User: The target is a DUF6771 family protein from Sphingomonadales: MQTHPDKGAMNNDFQATITATIARAPEWIRQELLSKEKATRARAEEALAAMIAVALQQTDGDMLGR

The starting binder is an antibody Fv: VH: EVQLVQSGRGLVRPGGSLRLSCAASGFTFSDSDMSWVRQGPGMGLEWVSTIWGDLGLRYYVDSVKGRFTISRDNSKDTLFLHMTSLRAEDTAVYYCAKSNDEDNSDDAFASWGQGTLVTVSS VL: DIVMTQSPSTLSASVGDRVTITCRASQSVSKWLAWYQQKPGKAPKLLMYKVSTLQTGVPSRFSGSGSGTEFTLTISSLQTDDFATYYCQKAFVFLITFGPGTKVEIK

A model of the two together, with the target as the first chain:
């Protein structure tokens, strides 16, 4: 199978990191994002945002030079 | 079958540094989230840090942020905790623990090492 | 932060008794709750996770129930091997927190 190179290589690295992080979101976050209760939903939104922030700060590799 | 065998130094002065290690066998280490949990003398259990199996994301309890670093060497199936700026309140038995393979690090700790006593004392 | 509490702190019981230990959370933890057994000088042992799923090798006399903020661990007929301290755990990836423990002693 043949795939095309992605034209946005830097954007793909950044987006790939975020996508992989979201794919690892714990089930409690996934369930609470769907909550109709504002406080429960906000907790999940903040937790997911924190996961993404940690991933961007910690992910090995030069986000700019890969 | 799963085994977590701990080593590391046990006695340190305040302000000192110590590196704990935990050698894993009997499972695919690189796929597993790994954690450190400690227990002070006569105290309950306190989660310290977790490192994910993929991505290697690292999380810490607030009291150790900036002082402790969790790391892993997947080529040697070994988990580490590098501790610096140690304080008396860091005195505890430190356990390495393996998360359940089901779902992320929000699962329970299915396997535990034997524990390493760390004493921070003048 | 989500505070976990357990009751009772200490429980005296005889072999054969039905024992119930309660864990409470200050906010809902949904079903992300685990139970551990620990004997002096030993590492904790996982008994169950996701409230009621028994870990492999754990006897069927152990059971769990609850949801949200209140959870129970039940030992249907206490055995001599069951005298230990029991901890509940909230298994949130950023906010892993253990309860303070419940010691089950021989009467």
């Amino acid at each position: 199978m043949q795939t095309h190179p992605d034209k946005g290589a830097m954007n793909n690295d950044f987006q790939a990191t975020i996508t992989a992080t979201i794919a690892r979101a714990p089930e409690w976050i996934r369930q609470e994002l769907l909550s109709k209760e504002k406080a429960t939903r906000a907790r999940a939104e903040e937790a997911l945002a924190a996961m993404i922030a940690v991933a961007l700060q910690q992910t090995d590799g030069d986000m700019l030079g890969r | 079958e799963v085994q977590l065998v701990q080593s590391g130094r046990g006695l340190v002065r305040p302000g000192g540094s110590l590196r704990l290690s935990c050698a894993a066998s009997g499972f695919t280490f690189s796929d597993s989230d790994m954690s450190w949990v400690r227990q002070g003398p006569g105290m309950g259990l306190e989660w310290v840090s977790t490192i994910w199996g993929d991505l290697g994301l690292r999380y810490y309890v607030d009291s150790v942020k900036g002082r402790f670093t969790i790391s892993r060497d997947n080529s040697k199936d070994t988990l580490f905790l590098h501790m610096t700026s140690l304080r008396a309140e860091d005195t505890a038995v430190y356990y390495c623990a393996k998360s359940n393979d089901e779902d992320n690090s929000d699962d329970a700790f299915a396997s535990w090492g034997q524990g390493t006593l760390v004493t921070v004392s003048s | 932060d989500i505070v976990m509490t357990q009751s009772p702190s200490t429980l005296s019981a005889s072999v054969g008794d039905r024992v119930t230990i309660t864990c409470r959370a200050s906010q809902s933890v949904s079903k992300w709750l685990a139970w551990y057994q620990q004997k002096p000088g030993k590492a904790p042992k996982l008994l169950m996770y996701k409230v009621s799923t028994l870990q492999t090798g754990v006897p069927s006399r152990f059971s769990g129930s609850g949801s949200g903020t209140e959870f129970t661990l039940t030992i249907s007929s206490l055995q001599t091997d069951d005298f230990a301290t029991y901890y509940c755990q909230k298994a949130f990836v950023f906010l892993i927190t253990f309860g303070p423990g419940t010691k089950v002693e021989i009467k």

Where do they meet?

Reply: On a mostly helical surface. Numbering each chain sequentially, heavy-chain CDR-H2 faces target A20, R24, M51, V54, A55 and Q58, while CDR-H3 and the light-chain loops gather around target P26, E27 and W28. The structures, and every verdict on whether binding rises, falls or holds, are computed rather than measured.

User: After light-chain F92Y in CDR-L3, how well is the antibody expected to bind?

Reply: About as well as before, the prediction suggests. The phenylalanine rests against target W28. Tyrosine adds a hydroxyl, but this mutant cannot be placed reliably, so its contacts are unknown. The parent sequence stays.

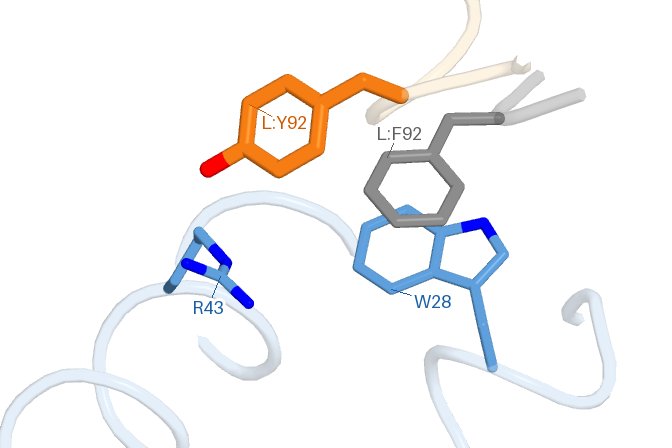
Light-chain F92Y beside target W28 and R43, with the old side chain gray, the new one orange and target residues blue. In every panel, a dashed line is a polar contact in that particular model; the text counts only contacts that most of the models share.

User: Would you keep heavy-chain D54F+L55Q in CDR-H2 or drop it?

Reply: Drop it; predicted binding suffers. Heavy-chain D54 forms a salt bridge with target R24, and L55 lies against target A20. The mutant's pose is uncertain, though losing either the charge pair or the nonpolar contact could be costly.

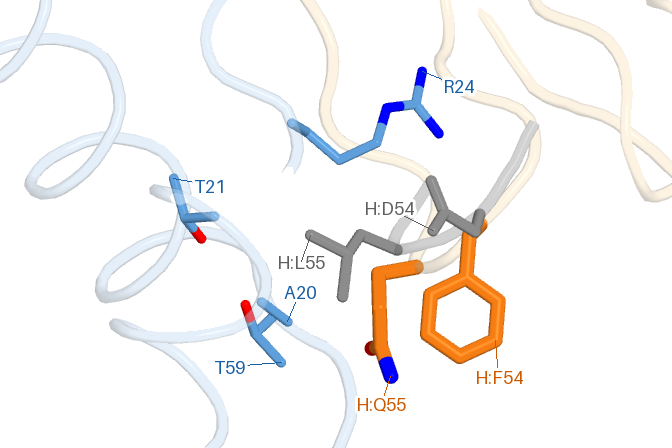
Heavy-chain D54F+L55Q laid onto the earlier pose, with target A20, T21, R24 and T59.

User: Does light-chain F92M impair binding?

Reply: No, it is predicted to improve binding, and the mutant becomes the parent sequence. Methionine keeps the contact with target W28 and also reaches target R43. Nearby, light-chain W32 gains a hydrogen bond to target E32, K50 a salt bridge to target E27, and L95 a contact with target W28. A flexible chain may let these loops settle better than a ring does.

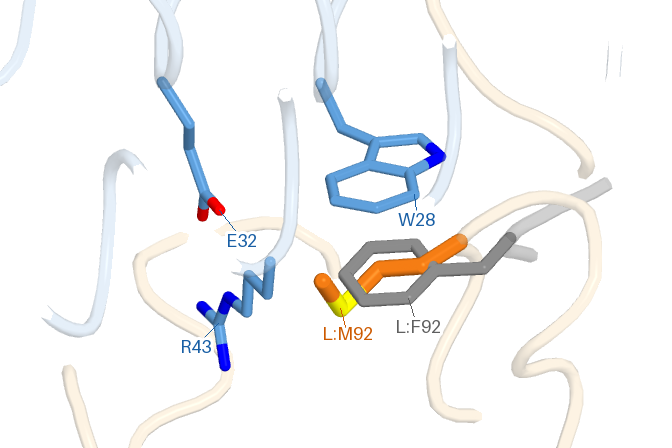
Light-chain F92M with target W28, E32 and R43.

User: Is the antibody predicted to bind better with heavy-chain R58N + light-chain F94N?

Reply: No, it is expected to bind worse. Heavy-chain R58 lies along target Q58 with a backbone hydrogen bond, and light-chain F94 covers target M51. Both asparagines only graze the target. A small polar group seems a poor partner for methionine, but either mutation could be responsible.

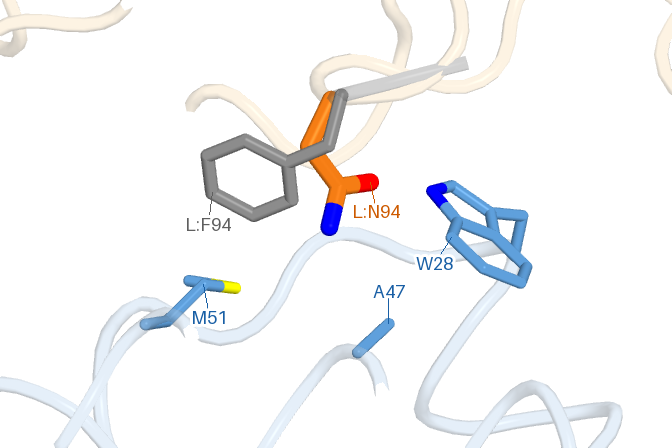
Light-chain F94N with target W28, A47 and M51.

User: Is heavy-chain N104Q + light-chain W32H neutral?

Reply: No, it is predicted to be detrimental. Light-chain W32, in CDR-L1, spans target E27, W28 and Q31 and hydrogen-bonds to E32; the smaller histidine retains only W28. Heavy-chain S105 gains contact with target E27, but the light chain loses its salt bridge there and its contact with target R43. Heavy-chain 104, in CDR-H3, is marginal either way, so I suspect the lost tryptophan.

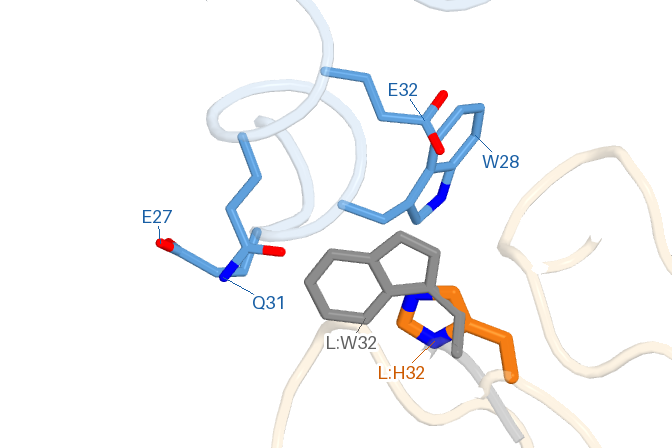
Light-chain W32H with target E27, W28, Q31 and E32.

User: How well does it bind after heavy-chain G53D+S105D?

Reply: It is expected to bind less well than before. Both original residues only skim the target. Heavy-chain D53 gains a salt bridge to target R24, but D105 merely brushes target P26, and packing against target Q58 passes from heavy-chain R58 to L57. The contacts give no clear cause, and a new charge pair is no guarantee of a gain.

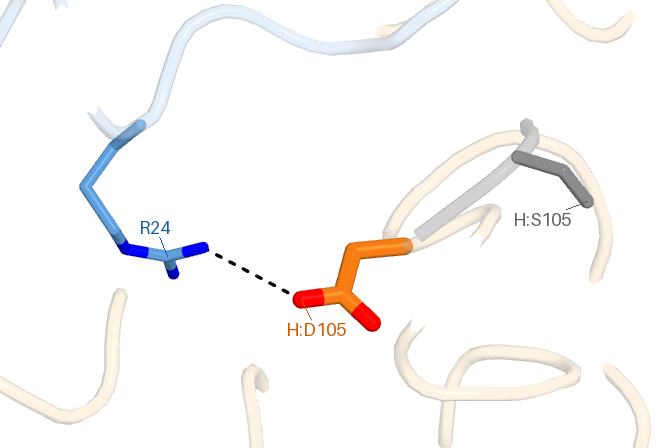
Heavy-chain S105D with target R24, the old binder laid onto the new pose.

User: Keep or drop heavy-chain W52L, in CDR-H2?

Reply: Drop it from this parent sequence; modelled binding suffers. Tryptophan stretches across target T21, R24 and M51, whereas leucine reaches only R24, and the pose shifts. The lost coverage apparently goes uncompensated here.

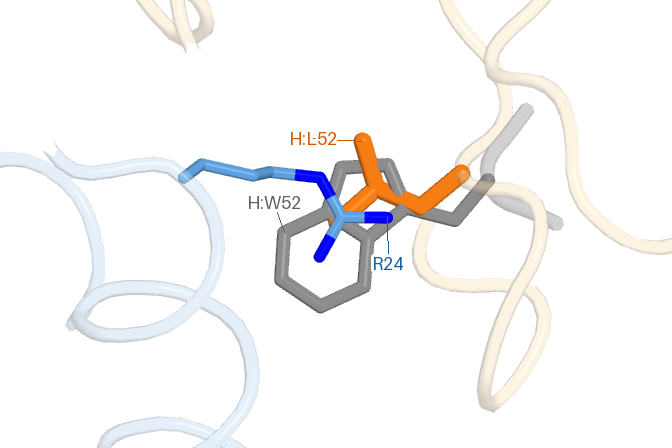
Heavy-chain W52L with target R24, the old binder laid onto the new pose.

User: Does heavy-chain R58Y impair binding?

Reply: Yes, binding is predicted to be impaired. Like arginine, tyrosine lies against target Q58 and keeps the backbone hydrogen bond, so the contacts don't explain the decline.

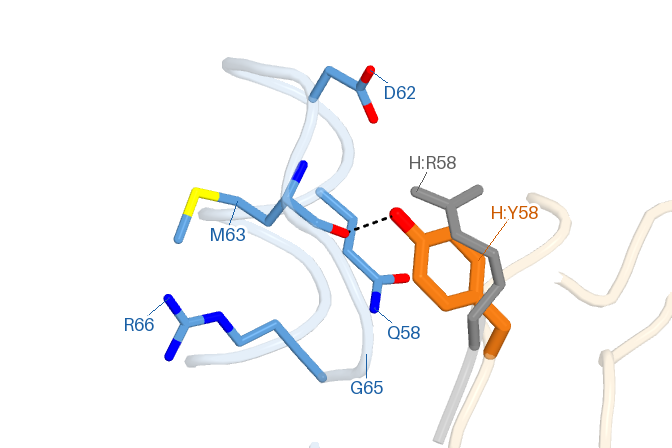
Heavy-chain R58Y with target Q58, D62, M63, G65 and R66.

User: Is it expected to bind better with light-chain V93L+F94L in CDR-L3?

Reply: Yes, predicted binding is better, and both join the parent sequence. Light-chain L93 keeps valine's contact with target P26 and adds a backbone hydrogen bond to target W28. Light-chain L94 touches target A47 as well as M51, which heavy-chain Y59 now also meets. The light-chain K50 salt bridge is lost. Leucines plausibly fit this nonpolar patch well, though the credit can't be divided.

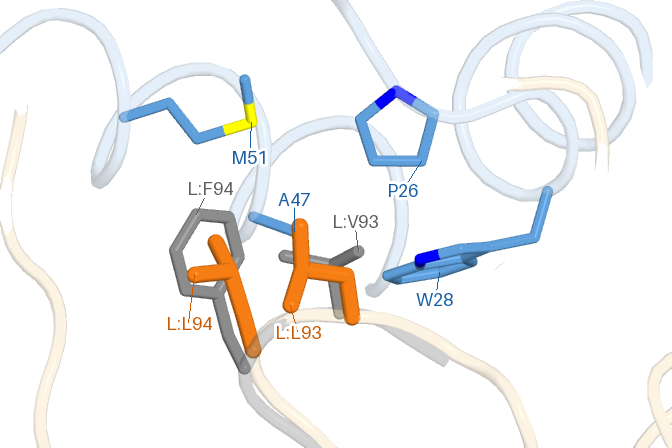
Light-chain V93L+F94L with target P26, W28, A47 and M51.

User: Is heavy-chain W52E + light-chain V29Y a neutral change?

Reply: No, it is predicted to be severely detrimental. Heavy-chain W52 covers target T21, R24 and M51, while light-chain V29, in CDR-L1, hardly reaches target R43. No dependable pose emerges for the mutant. A charge beside target M51 or a bulky ring crowding CDR-L1 could each be at fault.

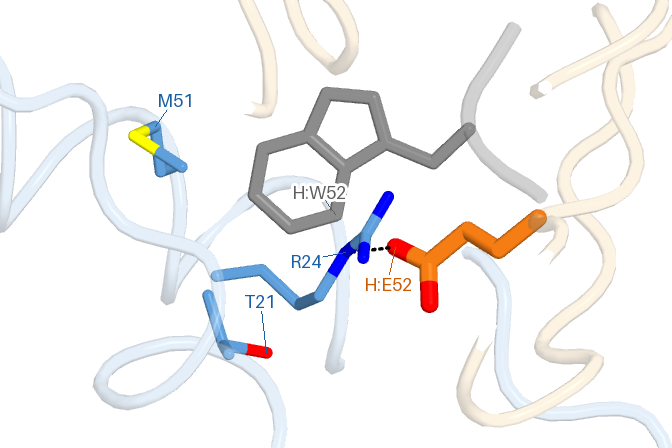
Heavy-chain W52E with target T21, R24 and M51.

User: And after light-chain S30N+L95S?

Reply: It is predicted to bind better than before, so this is the new parent sequence. Light-chain S30 only grazes target E32 and R43, but the longer asparagine hydrogen-bonds to E32. Light-chain S95 gives up leucine's contact with target W28. Meanwhile, light-chain K31 bonds to target Q31 and K50 regains its salt bridge with target E27. This polar network may outweigh the lost packing.

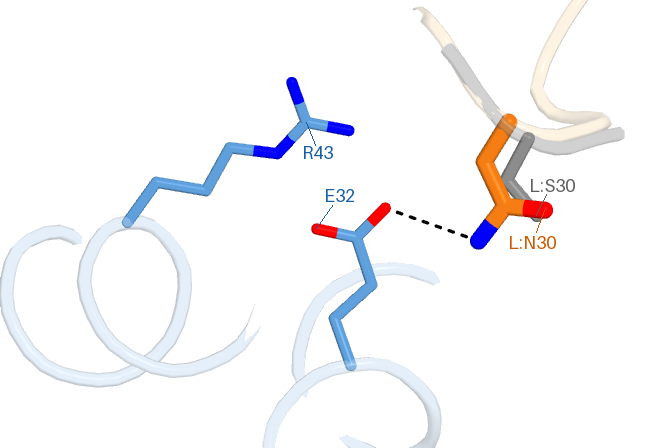
Light-chain S30N with target E32 and R43.

User: Would you keep light-chain W32Y+M92F?

Reply: Drop it; predicted binding suffers badly. Light-chain Y32 loses tryptophan's hold on target E27, W28, Q31 and E32, and just skims P26. Light-chain F92 trades target W28 and R43 for P26 and M51. The pose shifts, and heavy-chain D54, R58 and Y59 lose packing too, suggesting that this light-chain pair helps position the whole antibody.

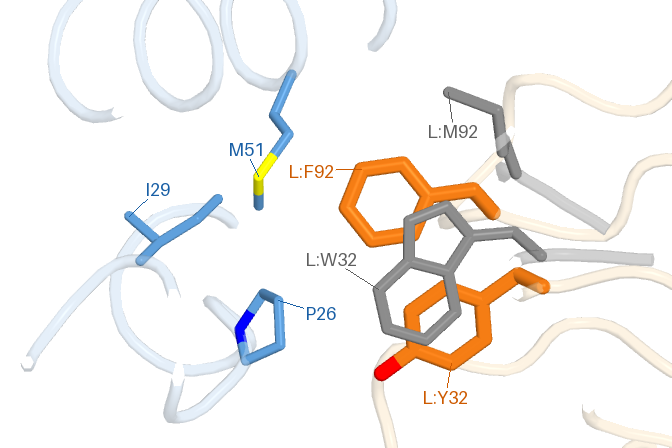
Light-chain W32Y+M92F with target P26, I29 and M51, the old binder laid onto the new pose.

User: Does heavy-chain D106W + light-chain W32Y impair binding?

Reply: Yes, it is expected to be greatly impaired. Heavy-chain W106, in CDR-H3, adds target R24 to aspartate's contact with P26. Light-chain Y32 keeps target E27 and W28 but loses Q31 and E32, and the hydrogen bonds from light-chain N30 and K31 disappear. Tyrosine seems unable to support that network, although W32Y is not tested alone.

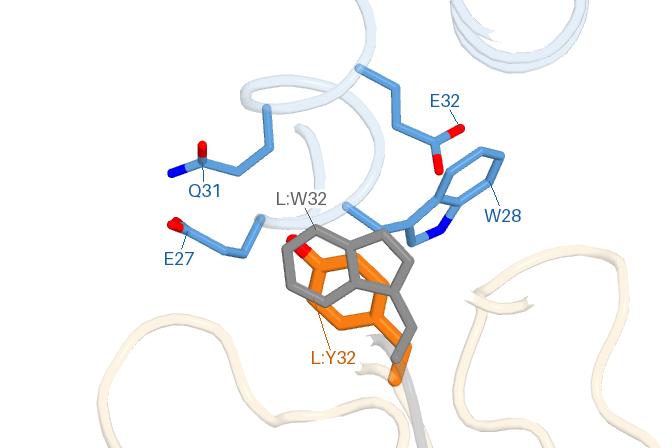
Light-chain W32Y with target E27, W28, Q31 and E32.

User: Is modelled binding better with heavy-chain L57V+R58N in CDR-H2?

Reply: No, it is predicted to be about the same, and the parent sequence stays. Valine still touches target A55, and asparagine keeps the backbone hydrogen bond to target Q58 without arginine's packing. Heavy-chain Y59 and light-chain L93 gain interactions with target M51, perhaps compensating. This hints that light-chain F94N caused the earlier loss alongside R58N, though the backgrounds differ.

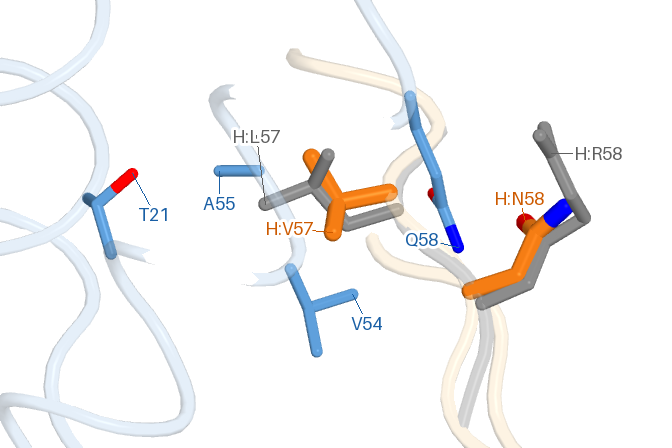
Heavy-chain L57V+R58N with target T21, V54, A55 and Q58.

User: Is heavy-chain N104D + light-chain W32Q neutral?

Reply: No, it is modelled as detrimental. Heavy-chain N104 now lies against target E27, so aspartate brings two negative charges together. Of tryptophan's partners, light-chain Q32 keeps only target W28. Light-chain N30 and L93 gain some packing, but heavy-chain W52 and Y59 lose some, and the bond to target Q31 goes. Repulsion and reduced coverage may both contribute.

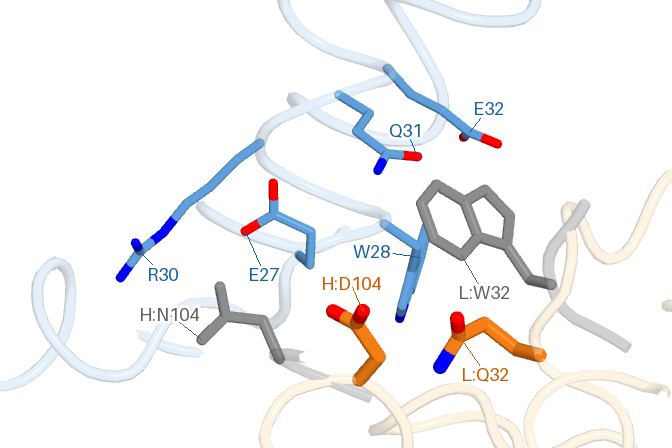
Heavy-chain N104D + light-chain W32Q with target E27, W28, R30, Q31 and E32.

User: How well does it bind after heavy-chain D54T+L57M?

Reply: It is expected to bind about as well as before, so the parent sequence stands. By now heavy-chain D54 rests against target R24 without a salt bridge, and threonine does likewise. Methionine meets target A55 as leucine does. Both positions appear to tolerate some variation.

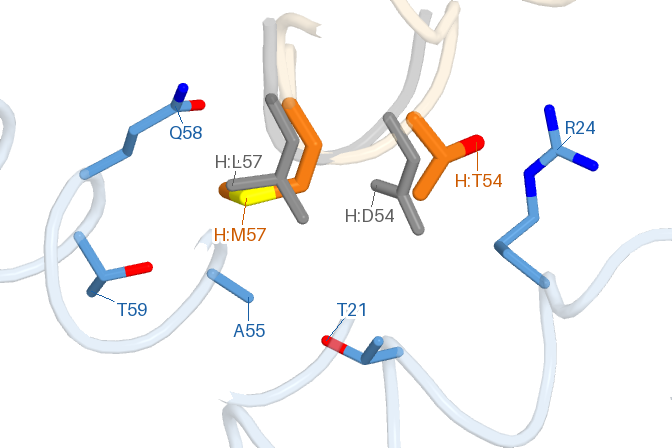
Heavy-chain D54T+L57M with target T21, R24, A55, Q58 and T59.

User: Keep or drop heavy-chain W52L+L57T?

Reply: Keep it; predicted binding improves. Leucine again holds target R24 while giving up T21 and M51. However, threonine touches target V54 as well as A55, and heavy-chain Y59 hydrogen-bonds to the backbone of target M51, while light-chain L93 leaves target P26. Since W52L alone hurts an earlier parent sequence, its effect seems to depend on L57T, the intervening light-chain mutations, or both.

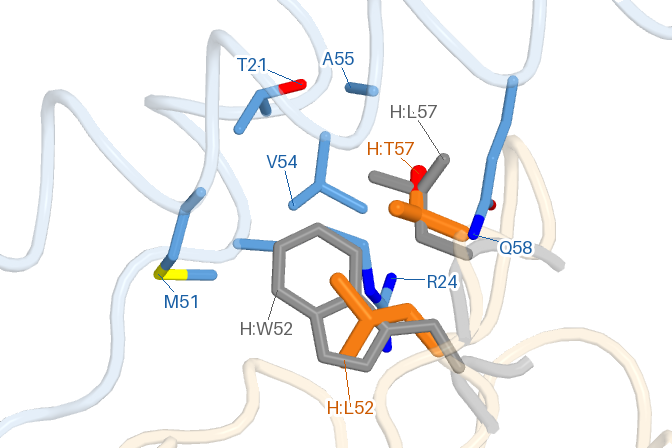
Heavy-chain W52L+L57T with target T21, R24, M51, V54, A55 and Q58.

User: Which design is best overall?

Reply: That last mutant, which is predicted to bind far better than the start, with a confidently modelled interface. It carries heavy-chain W52L+L57T and light-chain S30N+F92M+V93L+F94L+L95S: VH: EVQLVQSGRGLVRPGGSLRLSCAASGFTFSDSDMSWVRQGPGMGLEWVSTILGDLGTRYYVDSVKGRFTISRDNSKDTLFLHMTSLRAEDTAVYYCAKSNDEDNSDDAFASWGQGTLVTVSS VL: DIVMTQSPSTLSASVGDRVTITCRASQSVNKWLAWYQQKPGKAPKLLMYKVSTLQTGVPSRFSGSGSGTEFTLTISSLQTDDFATYYCQKAMLLSITFGPGTKVEIK

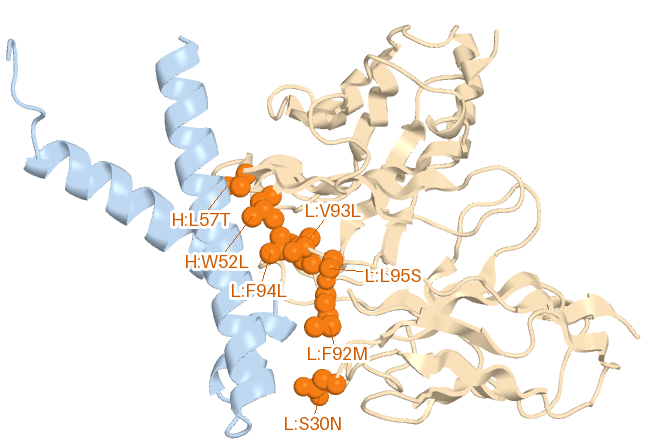
The final complex, with the target pale blue, the binder pale orange and side chains that differ from the start as orange spheres.

User: What does this target want from a binder?

Reply: Around target E27, W28, Q31 and E32, the predictions favor tryptophan at light-chain 32, flanked by the hydrogen-bond donors N30 and K31, with K50 supplying a positive charge. They favor flexible or branched nonpolar side chains at light-chain 92 to 94: methionine against target W28, then two leucines, the second covering target A47 and M51.

Target R24 is held by a salt bridge from heavy-chain D33, backbone hydrogen bonds from D31 and G53, and packing from L52 and D54. Further along, the favored arrangement has heavy-chain L55 against target T17 and A20, compact T57 and aromatic Y59 over target M51, V54 and A55, and R58 reaching target Q58 and D62.

The predictions argue against replacing light-chain W32, since every mutant doing so fares worse, albeit always with a second mutation. They also disfavor tyrosine at heavy-chain 58, heavy-chain W52L without supporting changes and, more tentatively, asparagine at light-chain 94 or extra acidic residues near target E27.